Engineer: The target is bacterial adenosylcobinamide kinase: MESEKRIFFVTGGSRSGKSAYAQKLAESWEGRLLYVATAEGRDEEMEKRILKHREARGERWETLETPLDLVLAVERAKEYGGALIDCLTLWTSNLMERYGEDEASICGEADRFVAALRSSRARIVVVTGEVGLGIVPADPYTRRFRDLAGIINQKVCAASDSAYFIVAGRGLPLE

The starting nanobody, numbered sequentially like the target, is: EVQLVESGGGLVQAGGSLRLSCVASGIFLEDQMYAWYRQPPGNERDWVATIFRSKKFDADSVKGRFTVSRDNAKNTLYLQMNSLEPEDTATYYCWDVFEDIWGQGTLVTVSS

Folding the sequences together gives this model.
């Protein structure tokens, strides 16, 4: 149905319960589920932690590790009952590492992801962190991160059917 | 509860060295960005160093003297401070940039 909501944007502060909320939302869908991780195992200890989290999620979930290519994630999501993309915060820093000061390329990647979300019939929940409420950082690198994360969050949220701000594990609808 | 706890501060003579630690509890299994800041007495917090993956950035005032590092197995961030000067006297804080969580700080006093 055209009115059926498919794209969910879940944001919140640290320890808000946003990841658990997003997982519970995706688990309300039927079938196998895709967990899309923007983190990657860069050393042995990180690989161990990633594996532990995969095992804890259970049998319904398959994991796709894709630090940069969220268009791929949207395409893969078509094969599942739904997908959880975790998270835009780390994705933003991955893009900064990849493209450096080239903000146009970073925003271009976000626009490609938004276009993929709009054209897909898959059910997707996207998790991100709220980054604009804390102390303004003094260093230029961290300040750029906050600015870009805010821009990317706005672009992706605008493409979503529903948005939630998570406080103490409870969802506050936005808009 | 997730928190950052700094330690390793203390009184040291000029020219000395200290290593500060910042232990994360409540499990941060994600690939995170961390920074060290310091607040000299009566002044604002100043940026010291940032670490993300293989990239390390430091302020000009500490370049060549301070080194940020991390040990993922111990969930610990470090700041190795060498050739300390009285101007380095401050409370030192660690910050998890993605989660926007600050530690409570550890005091470093450098005497002449």
């Amino acid at each position: 149905m055209e009115s059926e909501k498919r794209i969910f944007f879940v944001t919140g502060g640290s320890r808000s319960g946003k990841s658990a909320y997003a997982q519970k939302l995706a688990e309300s869908w039927e079938g196998r589920l895709l967990y899309v991780a923007t983190a990657e195992g860069r050393d042995e200890e990180m690989e161990k932690r990633i594996l532990k989290h995969r095992e804890a999620r259970g049998e319904r979930w398959e994991t796709l590790e894709t630090p940069l290519d969220l268009v791929l994630a949207v395409e893969r999501a078509k094969e599942y009952g739904g997908a959880l993309i975790d998270c835009l915060t780390l994705w933003t820093s991955n893009l900064m590492e990849r493209y450096g000061e080239d903000e146009a390329s970073i925003c271009g990647e976000a626009d490609r992801f938004v276009a993929a979300l709009r054209s897909s019939r898959a059910r997707i929940v996207v998790v991100t962190g709220e980054v604009g409420l804390g102390i303004v950082p003094a260093d230029p690198y961290t300040r750029r991160f906050r600015d870009l994360a805010g821009i990317i969050n706005q672009k992706v949220c605008a493409a979503s059917d529903s948005a939630y701000f998570i406080v103490a594990g409870r969802g506050l609808p936005l808009e | 509860e997730v928190q950052l706890v700094e330690s390793g501060g203390g009184l040291v003579q000029a020219g000395g060295s200290l290593r500060l630690s910042c232990v994360a509890s409540g499990i941060f299994l994600e690939d995170q960005m961390y920074a060290w800041y310091r607040q000299p007495p009566g002044n604002e917090r100043d940026w010291v160093a940032t670490i993300f993956r293989s990239k390390k950035f430091d302020a000009d005032s500490v370049k060549g003297r301070f080194t940020v590092s991390r040990d993922n197995a111990k969930n610990t961030l470090y700041l190795q401070m060498n050739s300390l000067e009285p101007e380095d006297t401050a409370t030192y804080y660690c910050w998890d940039v993605f989660e926007d969580i600050w530690g409570q700080g550890t005091l470093v006093t450098v005497s002449s």

Analyst: All structures and binding outcomes here are computed, and none has experimental backing.

Engineer: Would a nanobody with p.Met33Phe and p.Lys55Arg bind better or worse than the starting design?

Analyst: Better, by prediction, so it becomes the reference. In CDR1, Met33 touches only the target's Tyr141, while Phe33 also reaches Thr142 and Phe145. In CDR2, Lys55 rests against the target's Glu97, while Arg55 forms a salt bridge with it. Either the broader aromatic contact or the charge pairing could explain the gain.

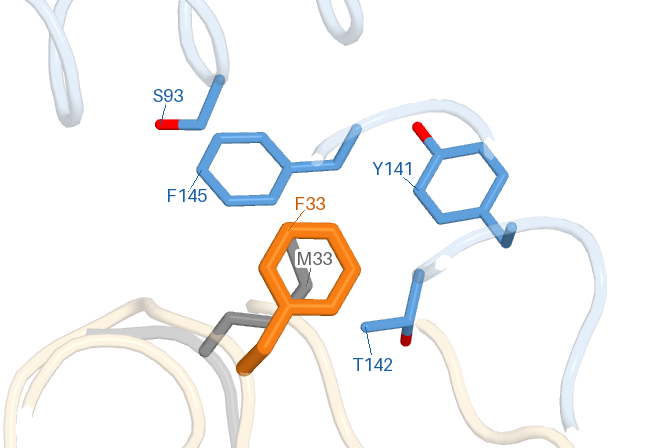
p.Met33Phe beside Tyr141, Thr142 and Phe145, with the old side chain gray, the new one orange and target residues blue. These views use one predicted model apiece and draw its polar contacts as dashes; a bond that most other predictions lack is treated as absent in the text.

Engineer: Do p.Phe52Tyr and p.Ile101Val improve, impair or maintain binding?

Analyst: They likely impair it. In CDR2, Tyr52 keeps phenylalanine's contact with the target's Ser93, hydrogen-bonds to it and reaches Tyr141. Neither residue at CDR3 position 101 holds a steady contact. Those changes don't explain the decline, though the binder's Leu29 loses a backbone hydrogen bond to the target's Arg49.

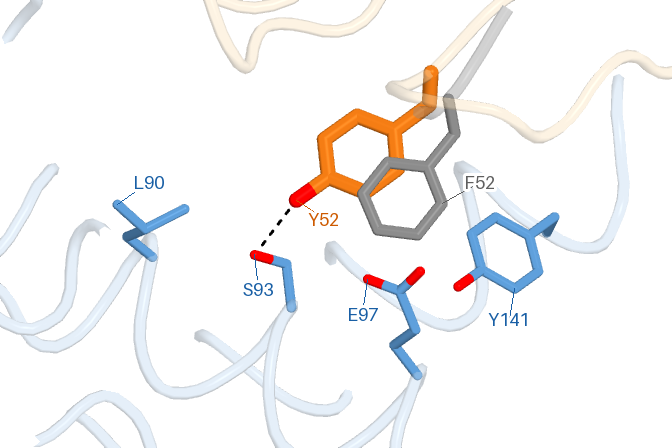
p.Phe52Tyr with the target's Ser93, Glu97 and Tyr141.

Engineer: Would the binder do better or worse after p.Arg53Tyr?

Analyst: Worse, the prediction says. Arg53 in CDR2 hydrogen-bonds to the target's Ser93 and Asn94 and lies against Glu97, although it sits near the like-charged Arg42. The pose shifts with Tyr53, which meets Met46 and Leu90 instead. Losing the old contacts in that rearrangement may be the cost.

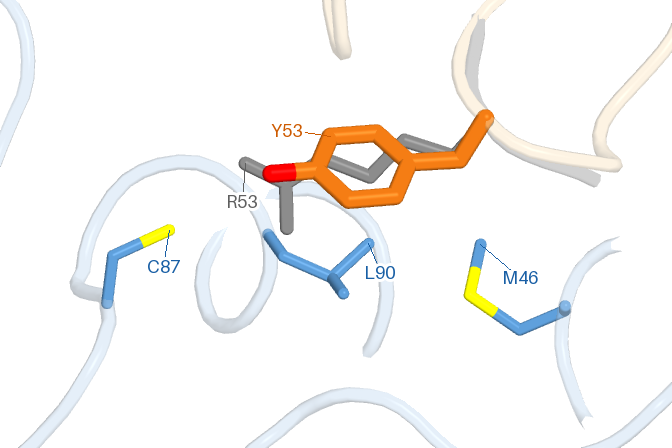
p.Arg53Tyr near the target's Met46 and Leu90, with the old binder overlaid on the new pose.

Engineer: What are p.Glu30Arg and p.Arg53Phe likely to do to binding?

Analyst: Likely enhance it, and both carry forward. Arg30 in CDR1 only grazes the target's Met46, where glutamate packed, and Leu90. Phe53 gives up arginine's hydrogen bonds but stays against the target's Glu97, without putting a positive charge near Arg42. The binder's Phe33 and Phe52 also reach the target's Met96. Less repulsion and closer packing may help, but neither mutation is isolated.

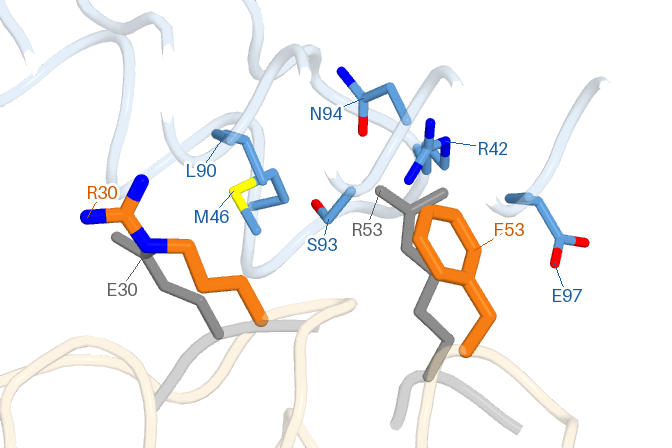
p.Arg53Phe and p.Glu30Arg among the target's Arg42, Met46, Leu90 and Glu97.

Engineer: Would the p.Phe28Asp and p.Asp100Ser variant bind better or worse than the reference?

Analyst: It is predicted to bind worse. Asp28 in CDR1 keeps phenylalanine's contact with the target's Arg49 and adds a salt bridge. In CDR3, Ser100 loses aspartate's faint touch on the target's Gly134, and the binder's Phe98 leaves the target's Ser93. The cause is unclear, but a new salt bridge doesn't guarantee a gain.

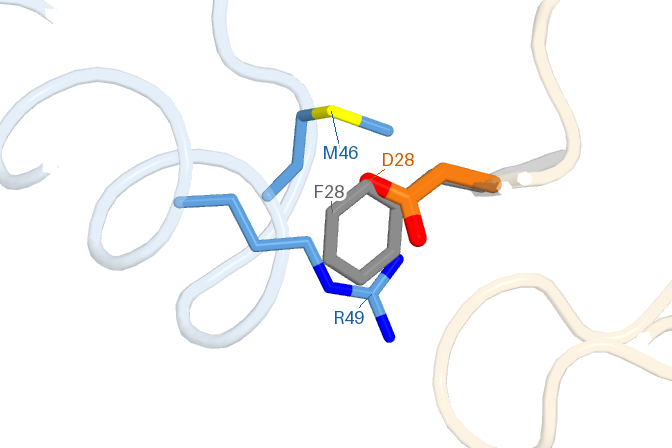
p.Phe28Asp near the target's Met46 and Arg49.

Engineer: Does p.Phe52His improve, impair or maintain binding?

Analyst: It likely improves it greatly, giving a new reference. Phe52 packs against the target's Ser93, Met96 and Glu97. His52 keeps that packing, extends it to Tyr141, and hydrogen-bonds to Tyr141 and to both the side chain and backbone of Ser93. A compact ring with polar nitrogens seems to suit this partly polar site.

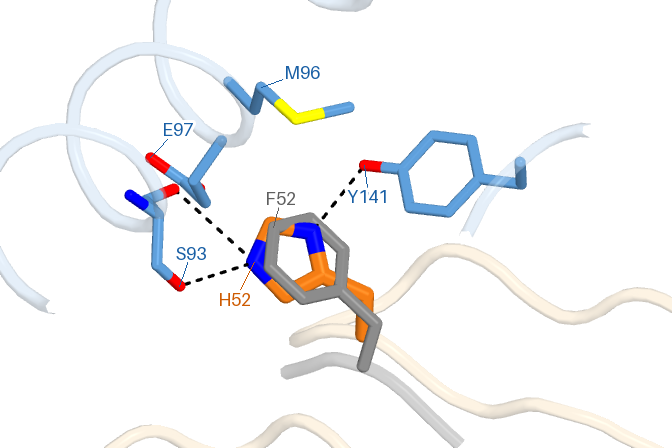
p.Phe52His among the target's Ser93, Met96, Glu97 and Tyr141.

Engineer: Would binding be better or worse after p.Leu29Ile and p.Phe53Leu?

Analyst: Worse, as modelled. CDR1 position 29 only brushes the target either way. Leu53 keeps phenylalanine's contact with the target's Glu97 but loses Arg42. The binder's neighboring His52 also loses its bond to the target's Ser93 backbone and its packing on Met96 and Glu97, so Phe53 may help seat it.

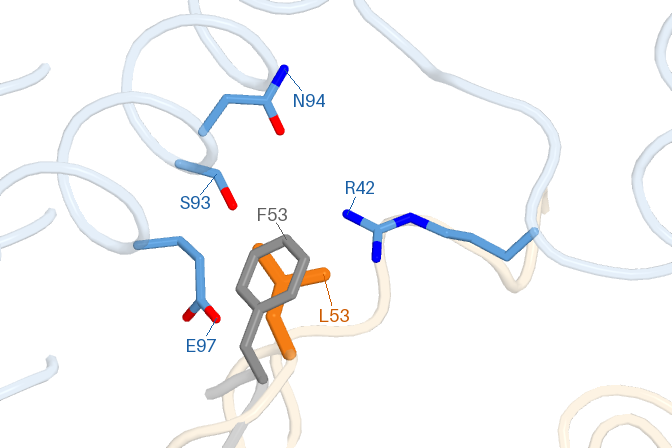
p.Phe53Leu near the target's Arg42 and Glu97.

Engineer: What's p.Phe28Gly likely to do to binding?

Analyst: Likely nothing, so Phe28 stays. Its ring lies against the target's Glu45, Met46 and Arg49, while glycine merely skims Glu45 and Arg49. That packing apparently contributes little.

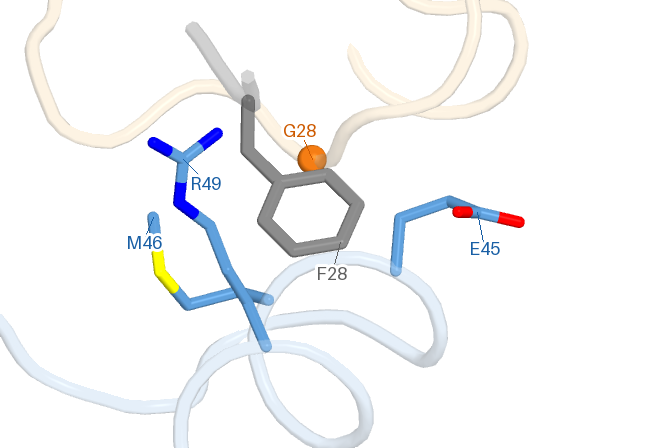
p.Phe28Gly beside the target's Glu45, Met46 and Arg49.

Engineer: Would the p.Phe53Gly variant bind better or worse than the reference?

Analyst: Worse than the reference, by prediction. Phe53 packs against the target's Arg42 and Glu97, whereas glycine scarcely reaches Glu97. The binder's His52 and Arg55 lose contacts too, which suggests that this ring supports the surrounding loop.

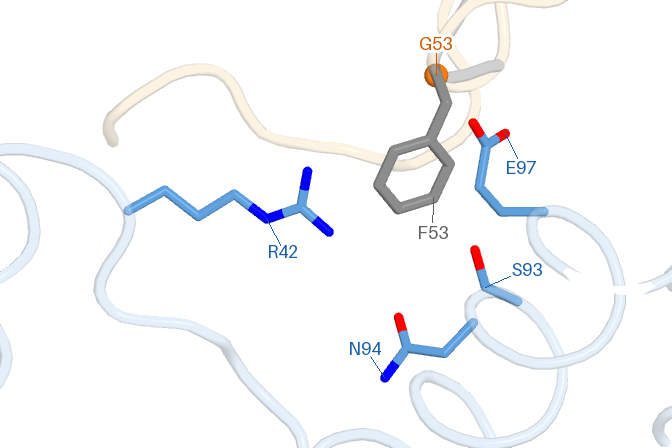
p.Phe53Gly near the target's Arg42 and Glu97.

Engineer: Do p.Phe33Leu and p.His52Asn improve, impair or maintain binding?

Analyst: They likely impair it severely. Leu33 touches the same target residues as phenylalanine: Tyr141, Thr142 and Phe145. Asn52 holds on to the target's Tyr141 but loses histidine's contacts with Ser93, Met96 and Glu97. That is the more visible damage, though losing the ring at 33 could also matter.

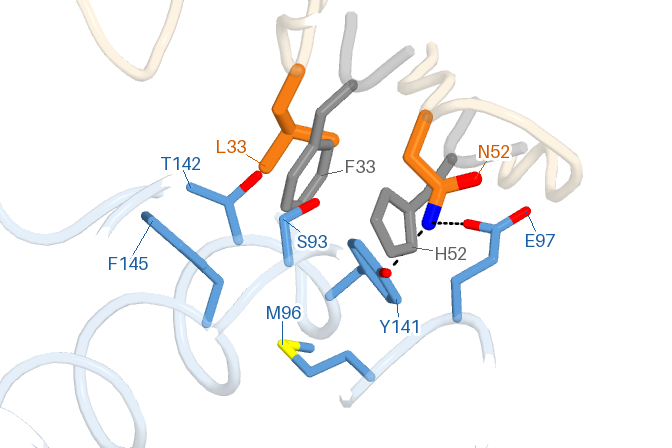
p.His52Asn and p.Phe33Leu with the target's Ser93, Glu97, Tyr141 and Phe145.

Engineer: Would the binder do better or worse after p.Phe98Leu?

Analyst: Better, according to the model, and this becomes the reference. In CDR3, Phe98 contacts the target's Cys87, Thr89 and Leu90, while Leu98 settles against Leu90, Ser93 and Phe145. The binder's Trp95 and Trp102 also gain contact with the target's Ile135. The smaller hydrophobic side chain may let the loop sit more snugly.

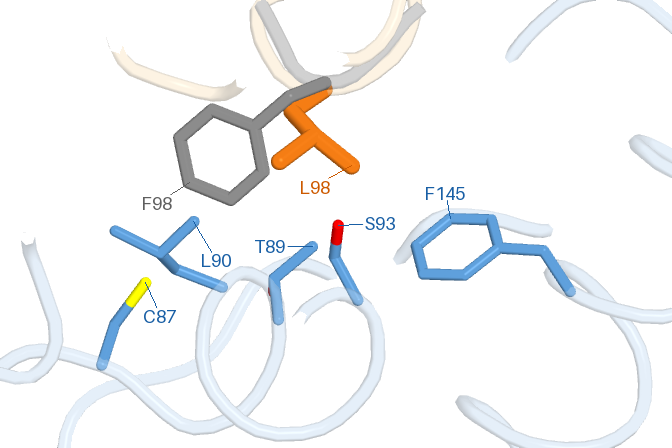
p.Phe98Leu among the target's Cys87, Thr89, Leu90, Ser93 and Phe145.

Engineer: What's p.Arg30Ile likely to do to binding?

Analyst: Likely very little, so Arg30 stays. In this reference it forms a salt bridge with the target's Asp43 and packs against Met46, whereas isoleucine only grazes Met46 and Arg49. The salt bridge seems dispensable.

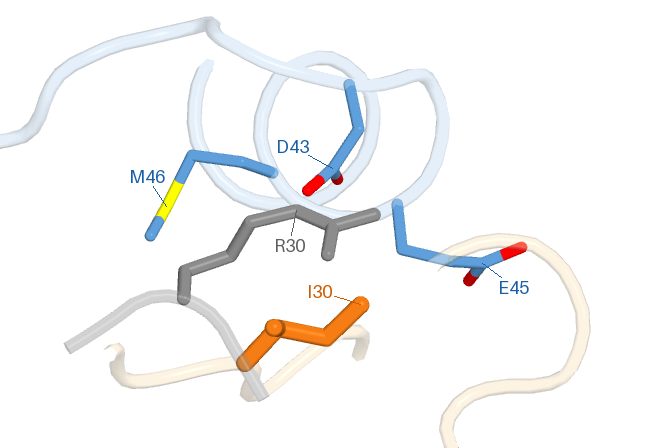
p.Arg30Ile near the target's Asp43 and Met46.

Engineer: Would the p.Val97Pro variant bind better or worse than the reference?

Analyst: The prediction is worse. Both residues at this CDR3 position touch the target's Thr142, but the binder's Trp95 loses the target's Ile135, and its Trp47 loses Ala138. Proline restricts the backbone and removes its amide hydrogen, which may disturb the loop's fit.

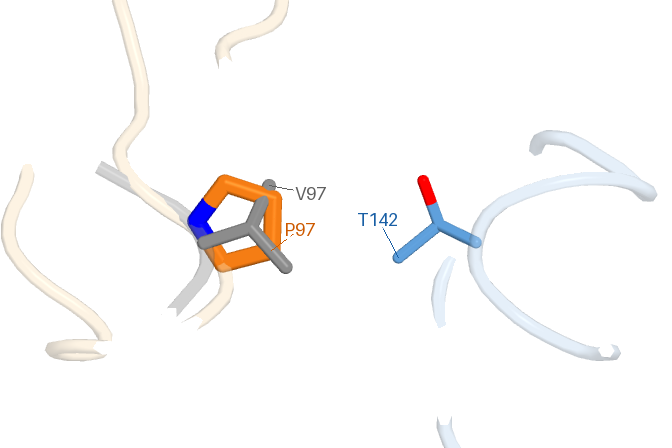
p.Val97Pro beside the target's Thr142.

Engineer: Do p.Phe28Gly and p.His52Asn together improve, impair or maintain binding?

Analyst: They likely impair it. Position 28 makes only glancing contact either way. Asn52 keeps hydrogen bonds to the target's Tyr141 and Ser93 backbone, but loses histidine's bond to the Ser93 side chain and its packing on Ser93 and Met96. Since p.Phe28Gly alone is neutral on the earlier reference, asparagine is the likelier cause.

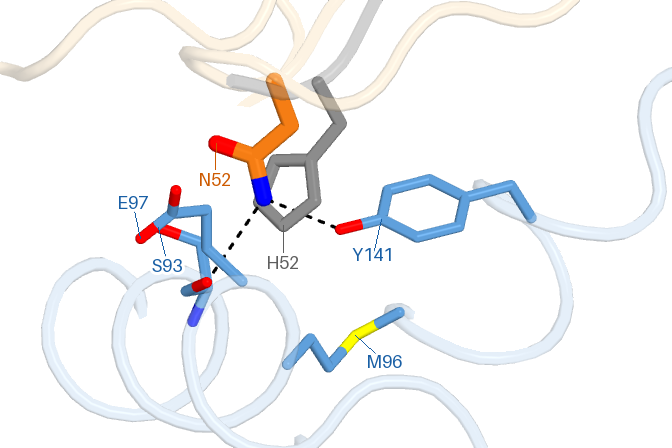
p.His52Asn among the target's Ser93, Met96, Glu97 and Tyr141.

Engineer: Would binding be better or worse after p.Phe53Met and p.Arg55Lys?

Analyst: Worse, the model suggests. Met53 rests against the target's Glu97, as phenylalanine does. Lys55 still touches the target's Tyr141 and bonds to the Glu97 backbone, but loses arginine's salt bridge and packing with Glu97. Arginine's longer reach may matter, though methionine could share the blame.

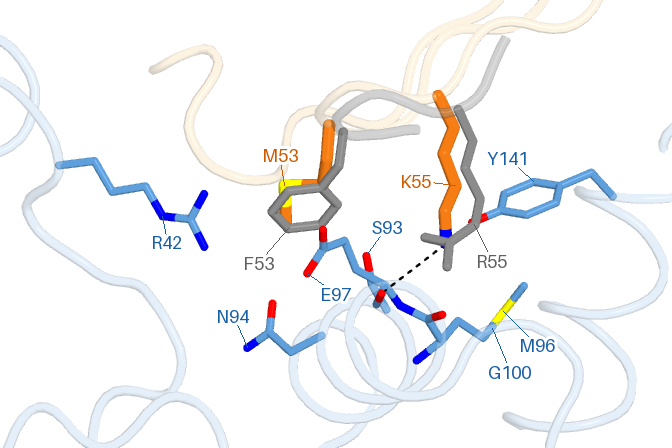
p.Arg55Lys and p.Phe53Met near the target's Glu97 and Tyr141.

Engineer: What are p.Phe33Ala and p.Glu99Tyr likely to do to binding?

Analyst: Likely diminish it sharply. Ala33 keeps the target's Tyr141 but cannot reach Thr142 and Phe145 as phenylalanine does. In CDR3, Tyr99 preserves glutamate's backbone hydrogen bond to the target's Ser14. Uncovering the aromatic patch is a plausible cause, though the mutations aren't separated.

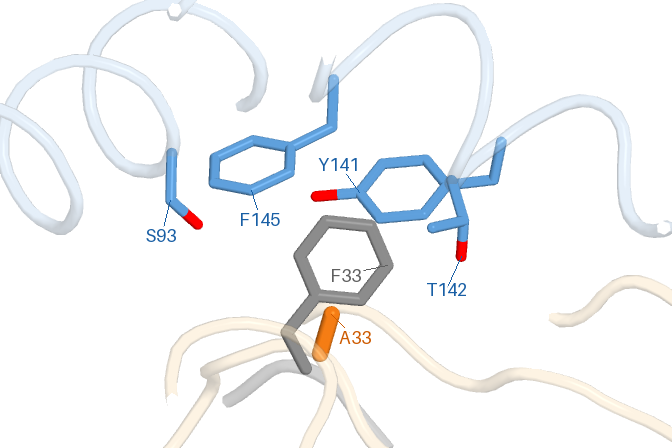
p.Phe33Ala beside the target's Tyr141, Thr142 and Phe145.

Engineer: Would the p.Phe53Leu and p.Glu99Trp variant bind better or worse than the reference?

Analyst: Worse than the reference, as computed. Leu53 keeps phenylalanine's contact with the target's Glu97, and Trp99 keeps the backbone bond to Ser14 while adding Cys87. However, the binder's Leu98 loses the target's Leu90, and its Arg30 approaches the like-charged target Arg42. These indirect changes may outweigh the added contact.

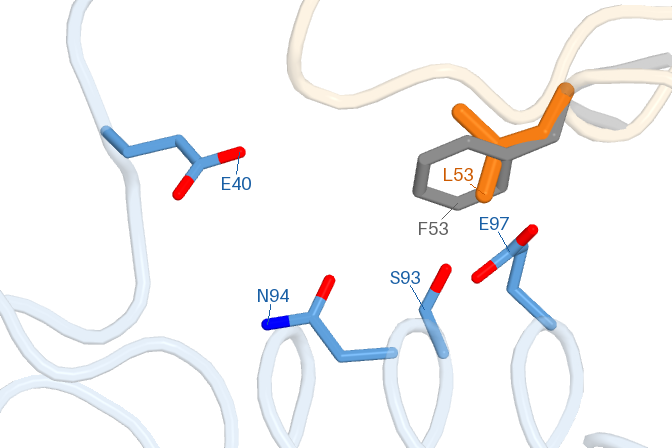
p.Phe53Leu near the target's Asn94 and Glu97.

Engineer: Which design is best overall, and what does this target want from a binder?

Analyst: The best carries p.Glu30Arg, p.Met33Phe, p.Phe52His, p.Arg53Phe, p.Lys55Arg and p.Phe98Leu. It is predicted to bind far better than the start, with a confidently modelled interface: EVQLVESGGGLVQAGGSLRLSCVASGIFLRDQFYAWYRQPPGNERDWVATIHFSRKFDADSVKGRFTVSRDNAKNTLYLQMNSLEPEDTATYYCWDVLEDIWGQGTLVTVSS

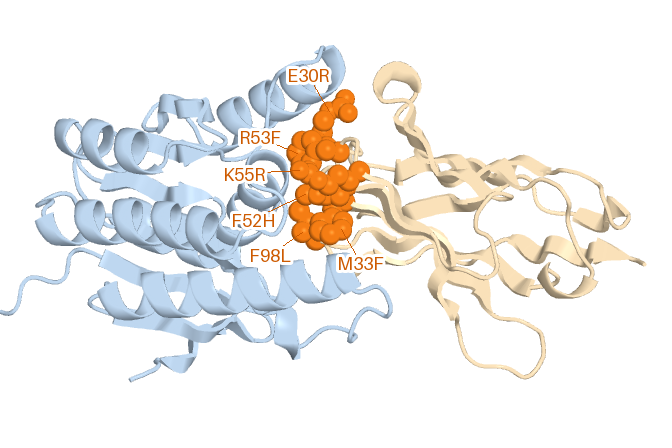
The final complex, with the target pale blue, the binder pale orange and side chains that differ from the start as orange spheres.

Analyst: The predictions favor a binder that covers the target's helical surface around Ser93, Glu97, Tyr141 and Phe145. The clearest preferences are histidine at binder position 52, which both packs and hydrogen-bonds between Ser93 and Tyr141, and leucine at 98, against Leu90 and Phe145. They also favor phenylalanine at 53, beside Glu97. Phenylalanine at 33, over Tyr141 and Phe145, and arginine at 55, paired with Glu97, look useful, though that evidence comes from combined mutations.

In the model, the binder's Tyr37, Trp47, Trp95 and Trp102 hold the target's loop from Ile135 to Asp139, but they are never varied. Binder positions 28 and 30 tolerate some substitutions despite their contacts.

The predictions argue against proline at 97, against glycine or tyrosine at 53 and, less directly, against asparagine at 52, smaller side chains at 33 and aliphatic ones at 53. They favor keeping this core well seated over adding salt bridges at its edge.